Q: Which residue stands out at this site on the target, a bacterial phosphotyrosine protein phosphatase I domain-containing protein?

The target sequence is: MNHLLFVCSQNRLRSPTAEHVFSAYRSVECMSAGTNNDAEVALSGELVEWADIIFVMEKAHRNKLSSKFKRHLAGKRVICLDIPDDYEYMQEELVQLLKTRVSRHVPDLAAGGLAVHPADMR

The starting minibinder, 79 residues long, is: SRAELFEAKFNAHFLRALAAGKKISEKEKEENFKNLLNFLKKKGLEEYIKELEEYFKKGDYRKMLKLYKKIFLLKFLRQ

Predicted starting complex, target first:
């Protein structure tokens, strides 16, 4: 089971959208966090250690991750999705962009099927 | 369990959708909130229900989300 951690600045829009979208798949378990101290869930060493793959939305997030959590990052994949802070929570364009860019790096994502009923993912 | 984890994350999604101003019918709001409270009861977390009900009555969905995420992180992910 791959553990996916999604990271943006505030953990309010982009990273929670990713967490919800990809939590629907049985093959992965997802969390999200923010790089800022006042984020809804602040990024921590515990979350970094939990993750197998870390998806950051912008290069600035990767830079903060590398500087604050270098010791926890040994052997972990860090992937920048290049998704700007231009979207609302669960905005359709953001959802489709996330599905396209994340699936490139998780080739067996859909192989296990959905973890919940489609009605529960509304 | 995995089913409990998904239910916990759906509750967070529901609260976040409300806080973001997504259009949700009053019937669906009431039903999903009832399900959230029943989930907390099943987990032995009744002490938070009164505060959540007060925020829900006021429409203060951001405070509901903050409280729920605090409960969830302390009780489910760090243990």
């Amino acid at each position: 089971m791959n553990h996916l951690l999604f990271v943006c600045s505030q953990n309010r829009l982009r990273s929670p959208t990713a967490e919800h979208v990809f939590s629907a798949y049985r093959s992965v378990e997802c969390m999200s966090a923010g790089t800022n101290n006042d984020a809804e869930v602040a990024l921590s060493g515990e979350l970094v250690e939990w993750a197998d793959i870390i998806f950051v939305m912008e290069k600035a997030h990767r830079n903060k991750l590398s500087s604050k959590f270098k010791r926890h990052l040994a052997g972990k994949r860090v992937i920048c999705l290049d998704i700007p802070d231009d979207y609302e929570y669960m905005q359709e364009e953001l959802v489709q962009l996330l599905k396209t860019r994340v699936s490139r790096h998780v080739p067996d994502l859909a192989a296990g099927g959905l973890a919940v009923h489609p009605a529960d993912m509304r | 369990s995995r089913a409990e984890l998904f239910e916990a994350k759906f509750n967070a999604h529901f609260l976040r959708a409300l806080a973001a101003g997504k259009k949700i019918s009053e019937k669906e709001k009431e039903e999903n909130f009832k399900n959230l409270l029943n989930f907390l009861k099943k987990k032995g977390l009744e002490e938070y229900i009164k505060e959540l009900e007060e925020y829900f009555k006021k429409g203060d969905y951001r405070k509901m989300l903050k409280l729920y995420k605090k409960i969830f992180l302390l009780k489910f992910l760090r243990q």

A: A loop tyrosine, the target's Y89, which offers both a broad ring and a hydroxyl group. The binder's first helix lies against it, while the fourth helix meets target residues M31, E40 and V41. All structures and binding effects here are predictions, and none of these binders has been made or tested.

Q: What does the substitution L73I do in the binder's fourth helix?

A: Computed binding stays about level, so the starting design remains the incumbent, the best so far and the basis of the next trial. L73 rests against the target's V41, whereas isoleucine finds no lasting partner. That suggests the leucine's contact contributes little.

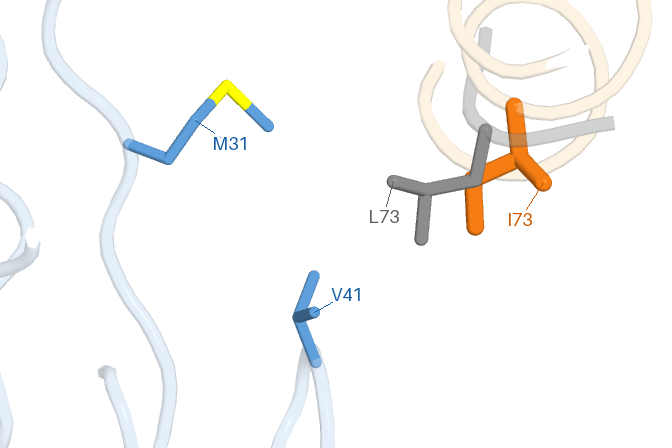
L73I is shown near target M31 and V41, with the old side chain gray, the new one orange and target residues blue. In every panel, a dashed line is a polar contact in that particular model; the description keeps to bonds found in a majority of the models.

Q: And L73F, at the same position?

A: The modelled interaction gets stronger, making this the incumbent. Instead of touching the target's V41, the ring lies against its M31, E46 and L47, plausibly burying more nonpolar surface. The binder also shifts: its K9 gains a salt bridge with target E29, while its R2 loses hydrogen bonds to the target backbone.

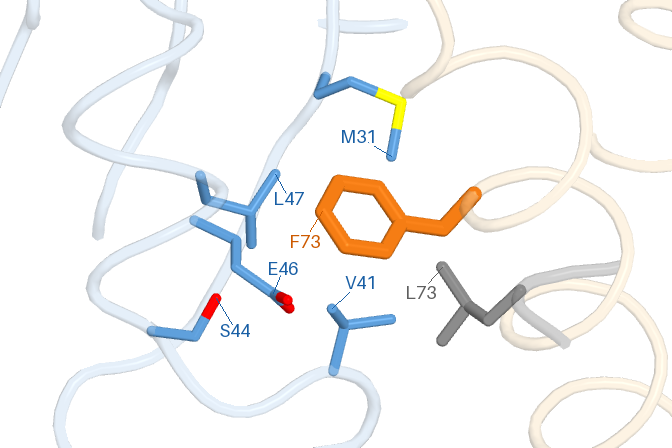
L73F is shown with target M31, V41, S44, E46 and L47.

Q: What about F72Y, next door?

A: It is predicted to bind worse, so F72 stays. Either ring touches the target's M31, and the added hydroxyl finds no hydrogen-bond partner on the target. Elsewhere the binder actually gains contacts, so the contacts do not readily explain the decline.

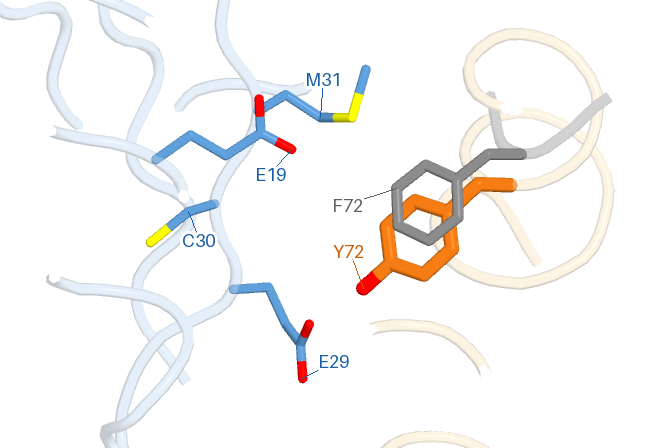
F72Y is shown with target E19, E29, C30 and M31.

Q: How does F10E fare in the first helix?

A: Computed binding goes down, and the substitution is dropped. F10 only grazes the target's R122, and glutamate only grazes its H20. However, the binder moves, and its R16 loses hydrogen bonds to target N11 while gaining a salt bridge with E19. The cost may come from that repositioning.

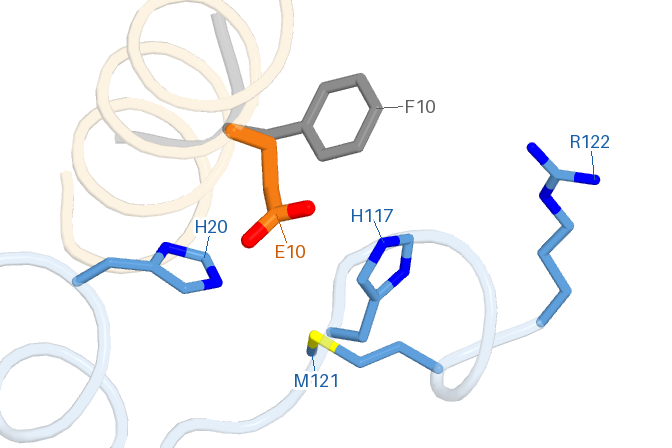
F10E appears beside target H20, H117, M121 and R122.

Q: What happens with L65V in the fourth helix?

A: It is expected to help, and joins L73F in the incumbent. Both leucine and valine sit against the target's E40. Among other rearrangements, binder R16 gives up a hydrogen bond to the backbone of target N11 but gains one to S32, plus a salt bridge with E19. Perhaps the shorter side chain lets this polar region settle better.

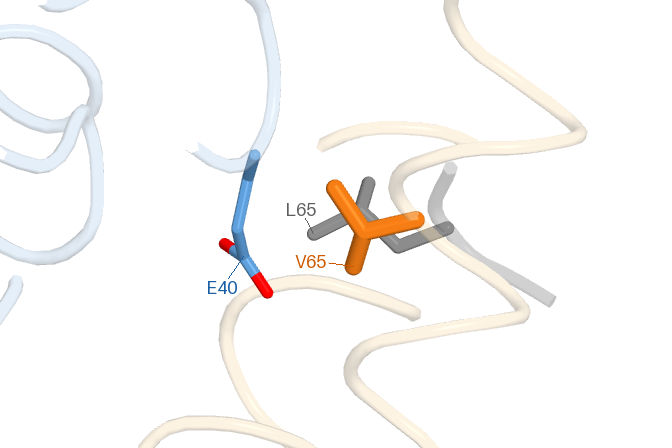
L65V appears beside target E40.

Q: With V65 in place, what does F72Y do?

A: This time the modelled interaction is essentially unchanged, and the incumbent keeps F72. Tyrosine retains the contact with target M31 and adds a hydrogen bond to E29. That bond may merely repay the cost of taking the hydroxyl from water; neither trial favors tyrosine.

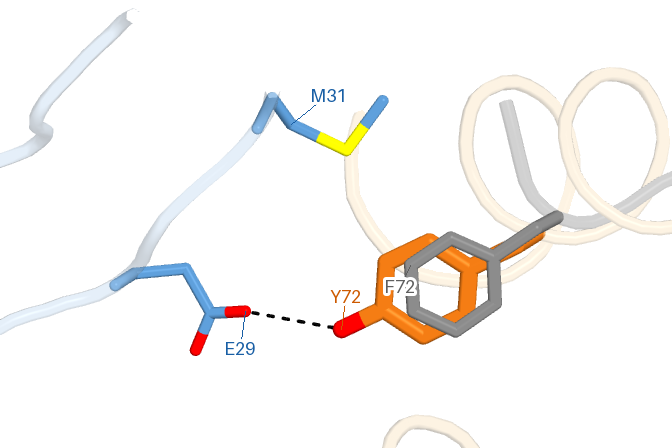
F72Y is shown with target E29 and M31.

Q: K69R keeps a positive charge on the same helix. How does it compare?

A: It is predicted to destabilize the complex, so K69 stays. Arginine preserves lysine's salt bridge with target E19 and its contact with V41, and adds hydrogen bonds to N11 and the S32 backbone. But binder R16 loses its bond to S32, and binder K9 switches from target E29 to E19. The larger group may compete with its neighbors for partners.

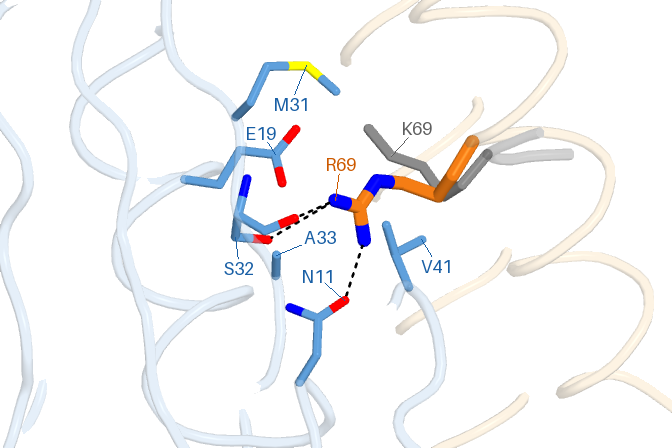
K69R is shown among target N11, E19, M31, S32, A33 and V41.

Q: What comes of F6E in the first helix?

A: Computed binding goes up sharply, and the incumbent becomes F6E+L65V+L73F. Phenylalanine touches the target's A115 and V116, while glutamate touches only A115 and forms no salt bridge. Farther along, binder R16 gains hydrogen bonds to the side chain and backbone of target N11. The benefit may be indirect, since the local contacts do not explain its size.

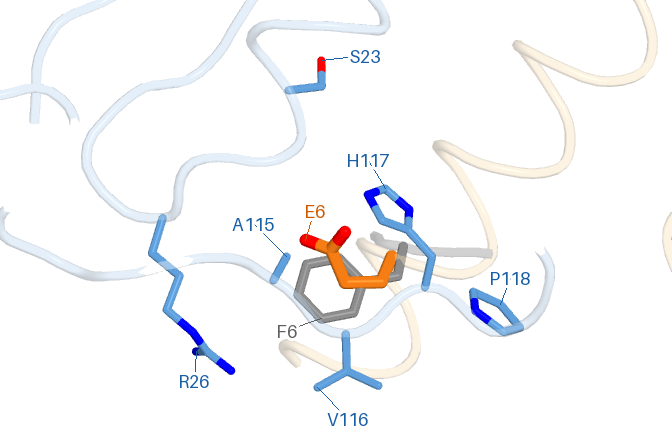
F6E is shown with target S23, R26, A115, V116, H117 and P118.

Q: And V65D, back in the fourth helix?

A: The modelled interaction gets much weaker, and valine is kept. Aspartate still touches the target's E40, but now sets one negative charge against another. Binder R16 also loses its salt bridge with E40 and its hydrogen bond to S32. Repulsion is a likely cause, one that neither leucine nor valine faces.

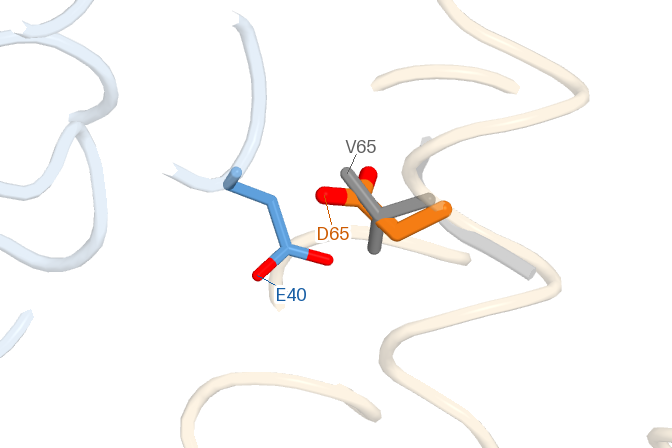
V65D appears beside target E40.

Q: What does R62W do on that helix?

A: It is predicted to bind far worse, so the incumbent stands. R62 lies close to the target's like-charged R12, but also forms a salt bridge with E40. Tryptophan touches both without pairing charges, and binder R16 loses its own bridge to E40. Those lost attractions seem to outweigh any relief from repulsion.

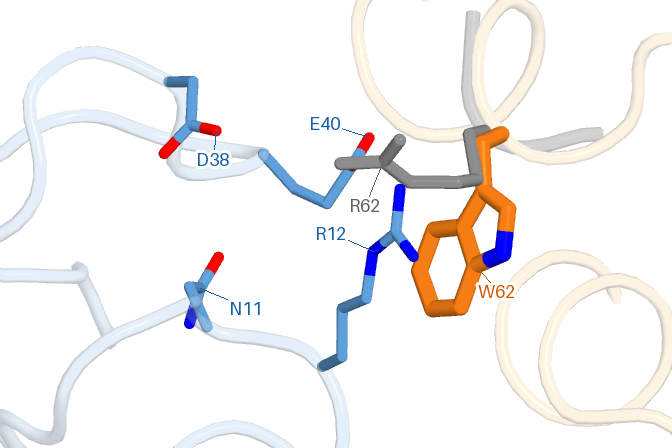
R62W is shown with target N11, R12, D38 and E40.

Q: How about F73K?

A: That is expected to hurt badly, and F73 stays. The ring nestles among the target's M31, E46, L47 and W50, whereas lysine holds on to nothing, not even the acidic E46. Together with the leucine and isoleucine results, this suggests the patch suits a broad hydrophobic ring.

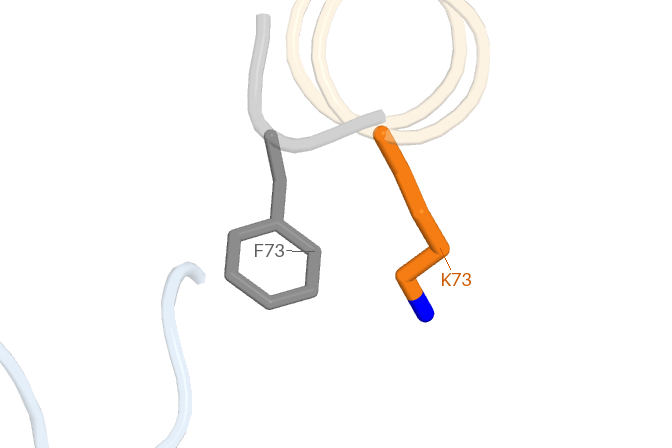
F73K is shown with the old binder laid onto the new pose and no target residue near enough to draw.

Q: What is the effect of K22G, in the loop after the first helix?

A: The modelled interaction gets weaker, so lysine remains. K22 leans on the target's Y89 and hydrogen-bonds to its backbone, and glycine does neither. Binder R16 also lets go of target N11 and E40. The missing contacts, and perhaps a looser loop, could account for the loss.

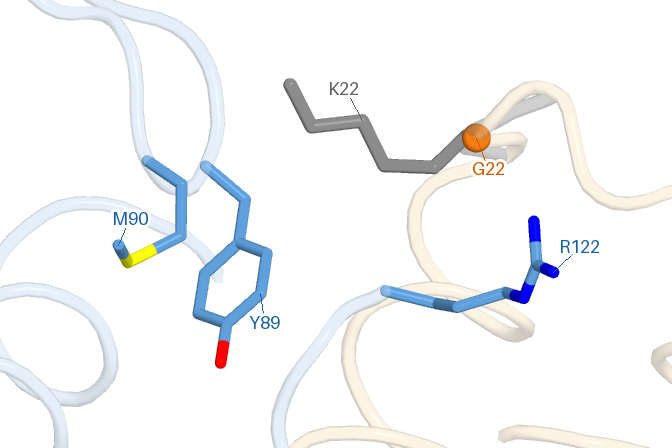
K22G appears near target Y89, M90 and R122.

Q: And R78Q, in the binder's C-terminal tail?

A: Computed binding goes down, leaving the incumbent in place. R78 forms a salt bridge with the target's E46, while neutral glutamine has no persistent contact. The charge probably matters, although binder R16 again loses its links to target N11 and E40, which may contribute.

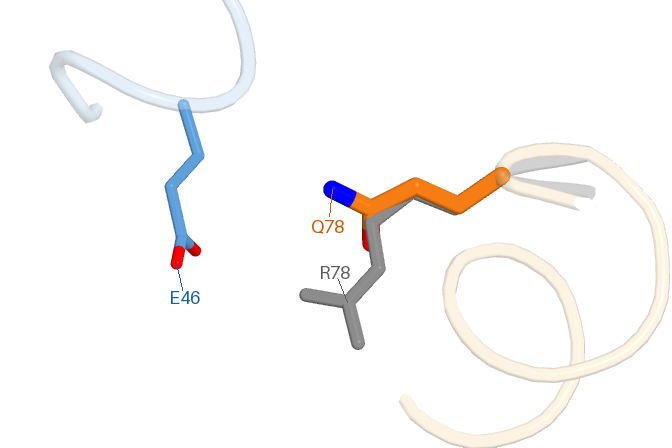
R78Q appears near target E46.

Q: What does A17F do in the first helix?

A: It is predicted to bind about as well, and is not carried forward. Alanine touches the target's Y89, while phenylalanine reaches M121 and R122 instead. Binder R16 loses its links to target N11 and E40 here too, so the new packing may offset that loss, or those links may not always be decisive.

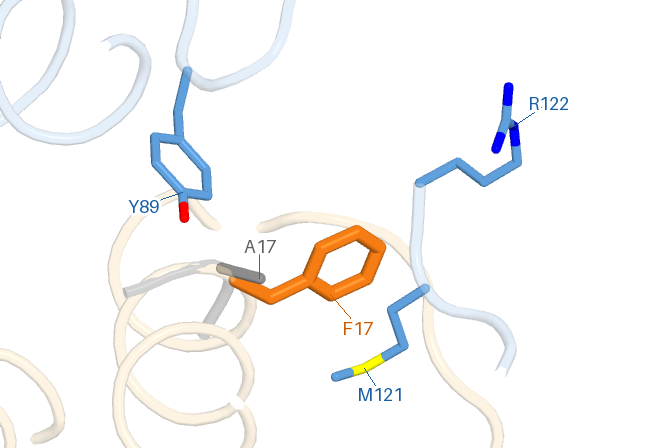
A17F is shown with target Y89, M121 and R122.

Q: What about its neighbor, with R16H?

A: This is predicted to destabilize the complex greatly, so arginine stays. R16 forms salt bridges with the target's E19 and E40, hydrogen-bonds to N11 and S32, and lies against P16 and Y89. Histidine merely touches E19 and H20, and the binder shifts position. Being shorter and mostly neutral, it presumably cannot span that network.

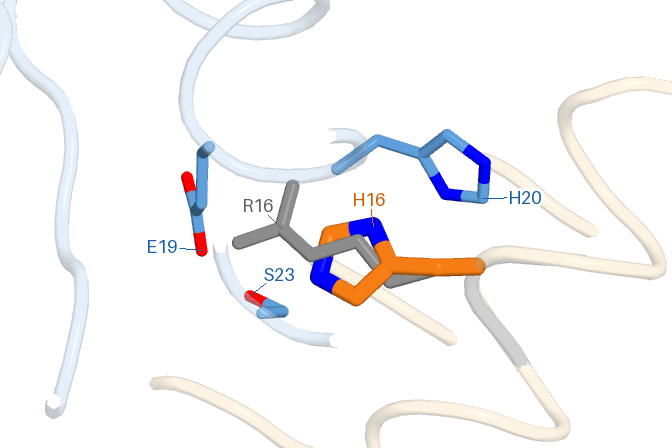
R16H is shown near target E19, H20 and S23, with the old binder laid onto the new pose.

Q: And A20D, a turn along the helix?

A: Computed binding goes down steeply, and alanine is retained. Both side chains touch the target's Y89, but aspartate brings a negative charge close to its E88. Binder R16 also loses its salt bridge with target E40. Repulsion, along with the cost of pressing a charge against a ring, is a plausible explanation.

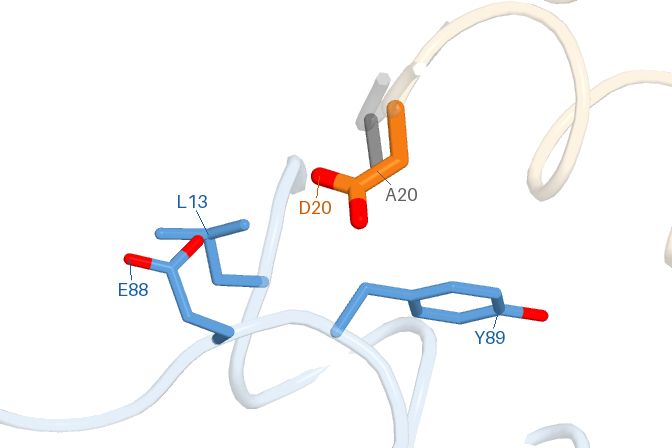
A20D is shown with target L13, E88 and Y89.

Q: Which design comes out best overall?

A: F6E+L65V+L73F, which is predicted to bind far better than the start, with a confidently modelled interface.

Its sequence is: SRAELEEAKFNAHFLRALAAGKKISEKEKEENFKNLLNFLKKKGLEEYIKELEEYFKKGDYRKMVKLYKKIFFLKFLRQ

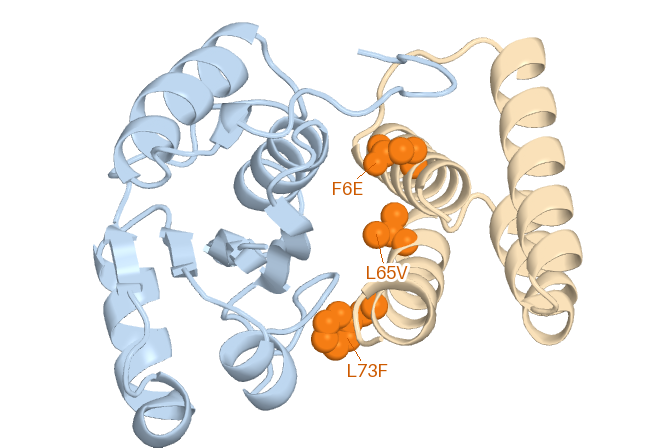
The whole final complex is shown with the target pale blue, the binder pale orange and the side chains from F6E+L65V+L73F as orange spheres.

Q: So what does this target want from a binder?

A: The predictions favor positive side chains facing its glutamates. Binder R16 is central, reaching target E19 and E40. Around it, binder K69 pairs with target E19, R62 with E40, K9 with E29 and R78 with E46.

They also favor an aromatic ring at binder position 73, against target M31, L47 and W50, with binder F72 and L77 helping to cover M31. Around the target's Y89, they favor keeping the binder's small, nonpolar A20 and its hydrogen-bonding K22. Valine does best of the residues tried at binder position 65, and glutamate beats phenylalanine at position 6, though the reason is unclear.

The predictions argue against acidic residues at binder positions 20 and 65, beside target E88 and E40, and against glutamate at 10 or lysine at 73. They also disfavor giving up the arginines at 16, 62 and 78. Extra hydrogen bonds alone are not enough: arginine at 69 and tyrosine at 72 can add them without improving computed binding.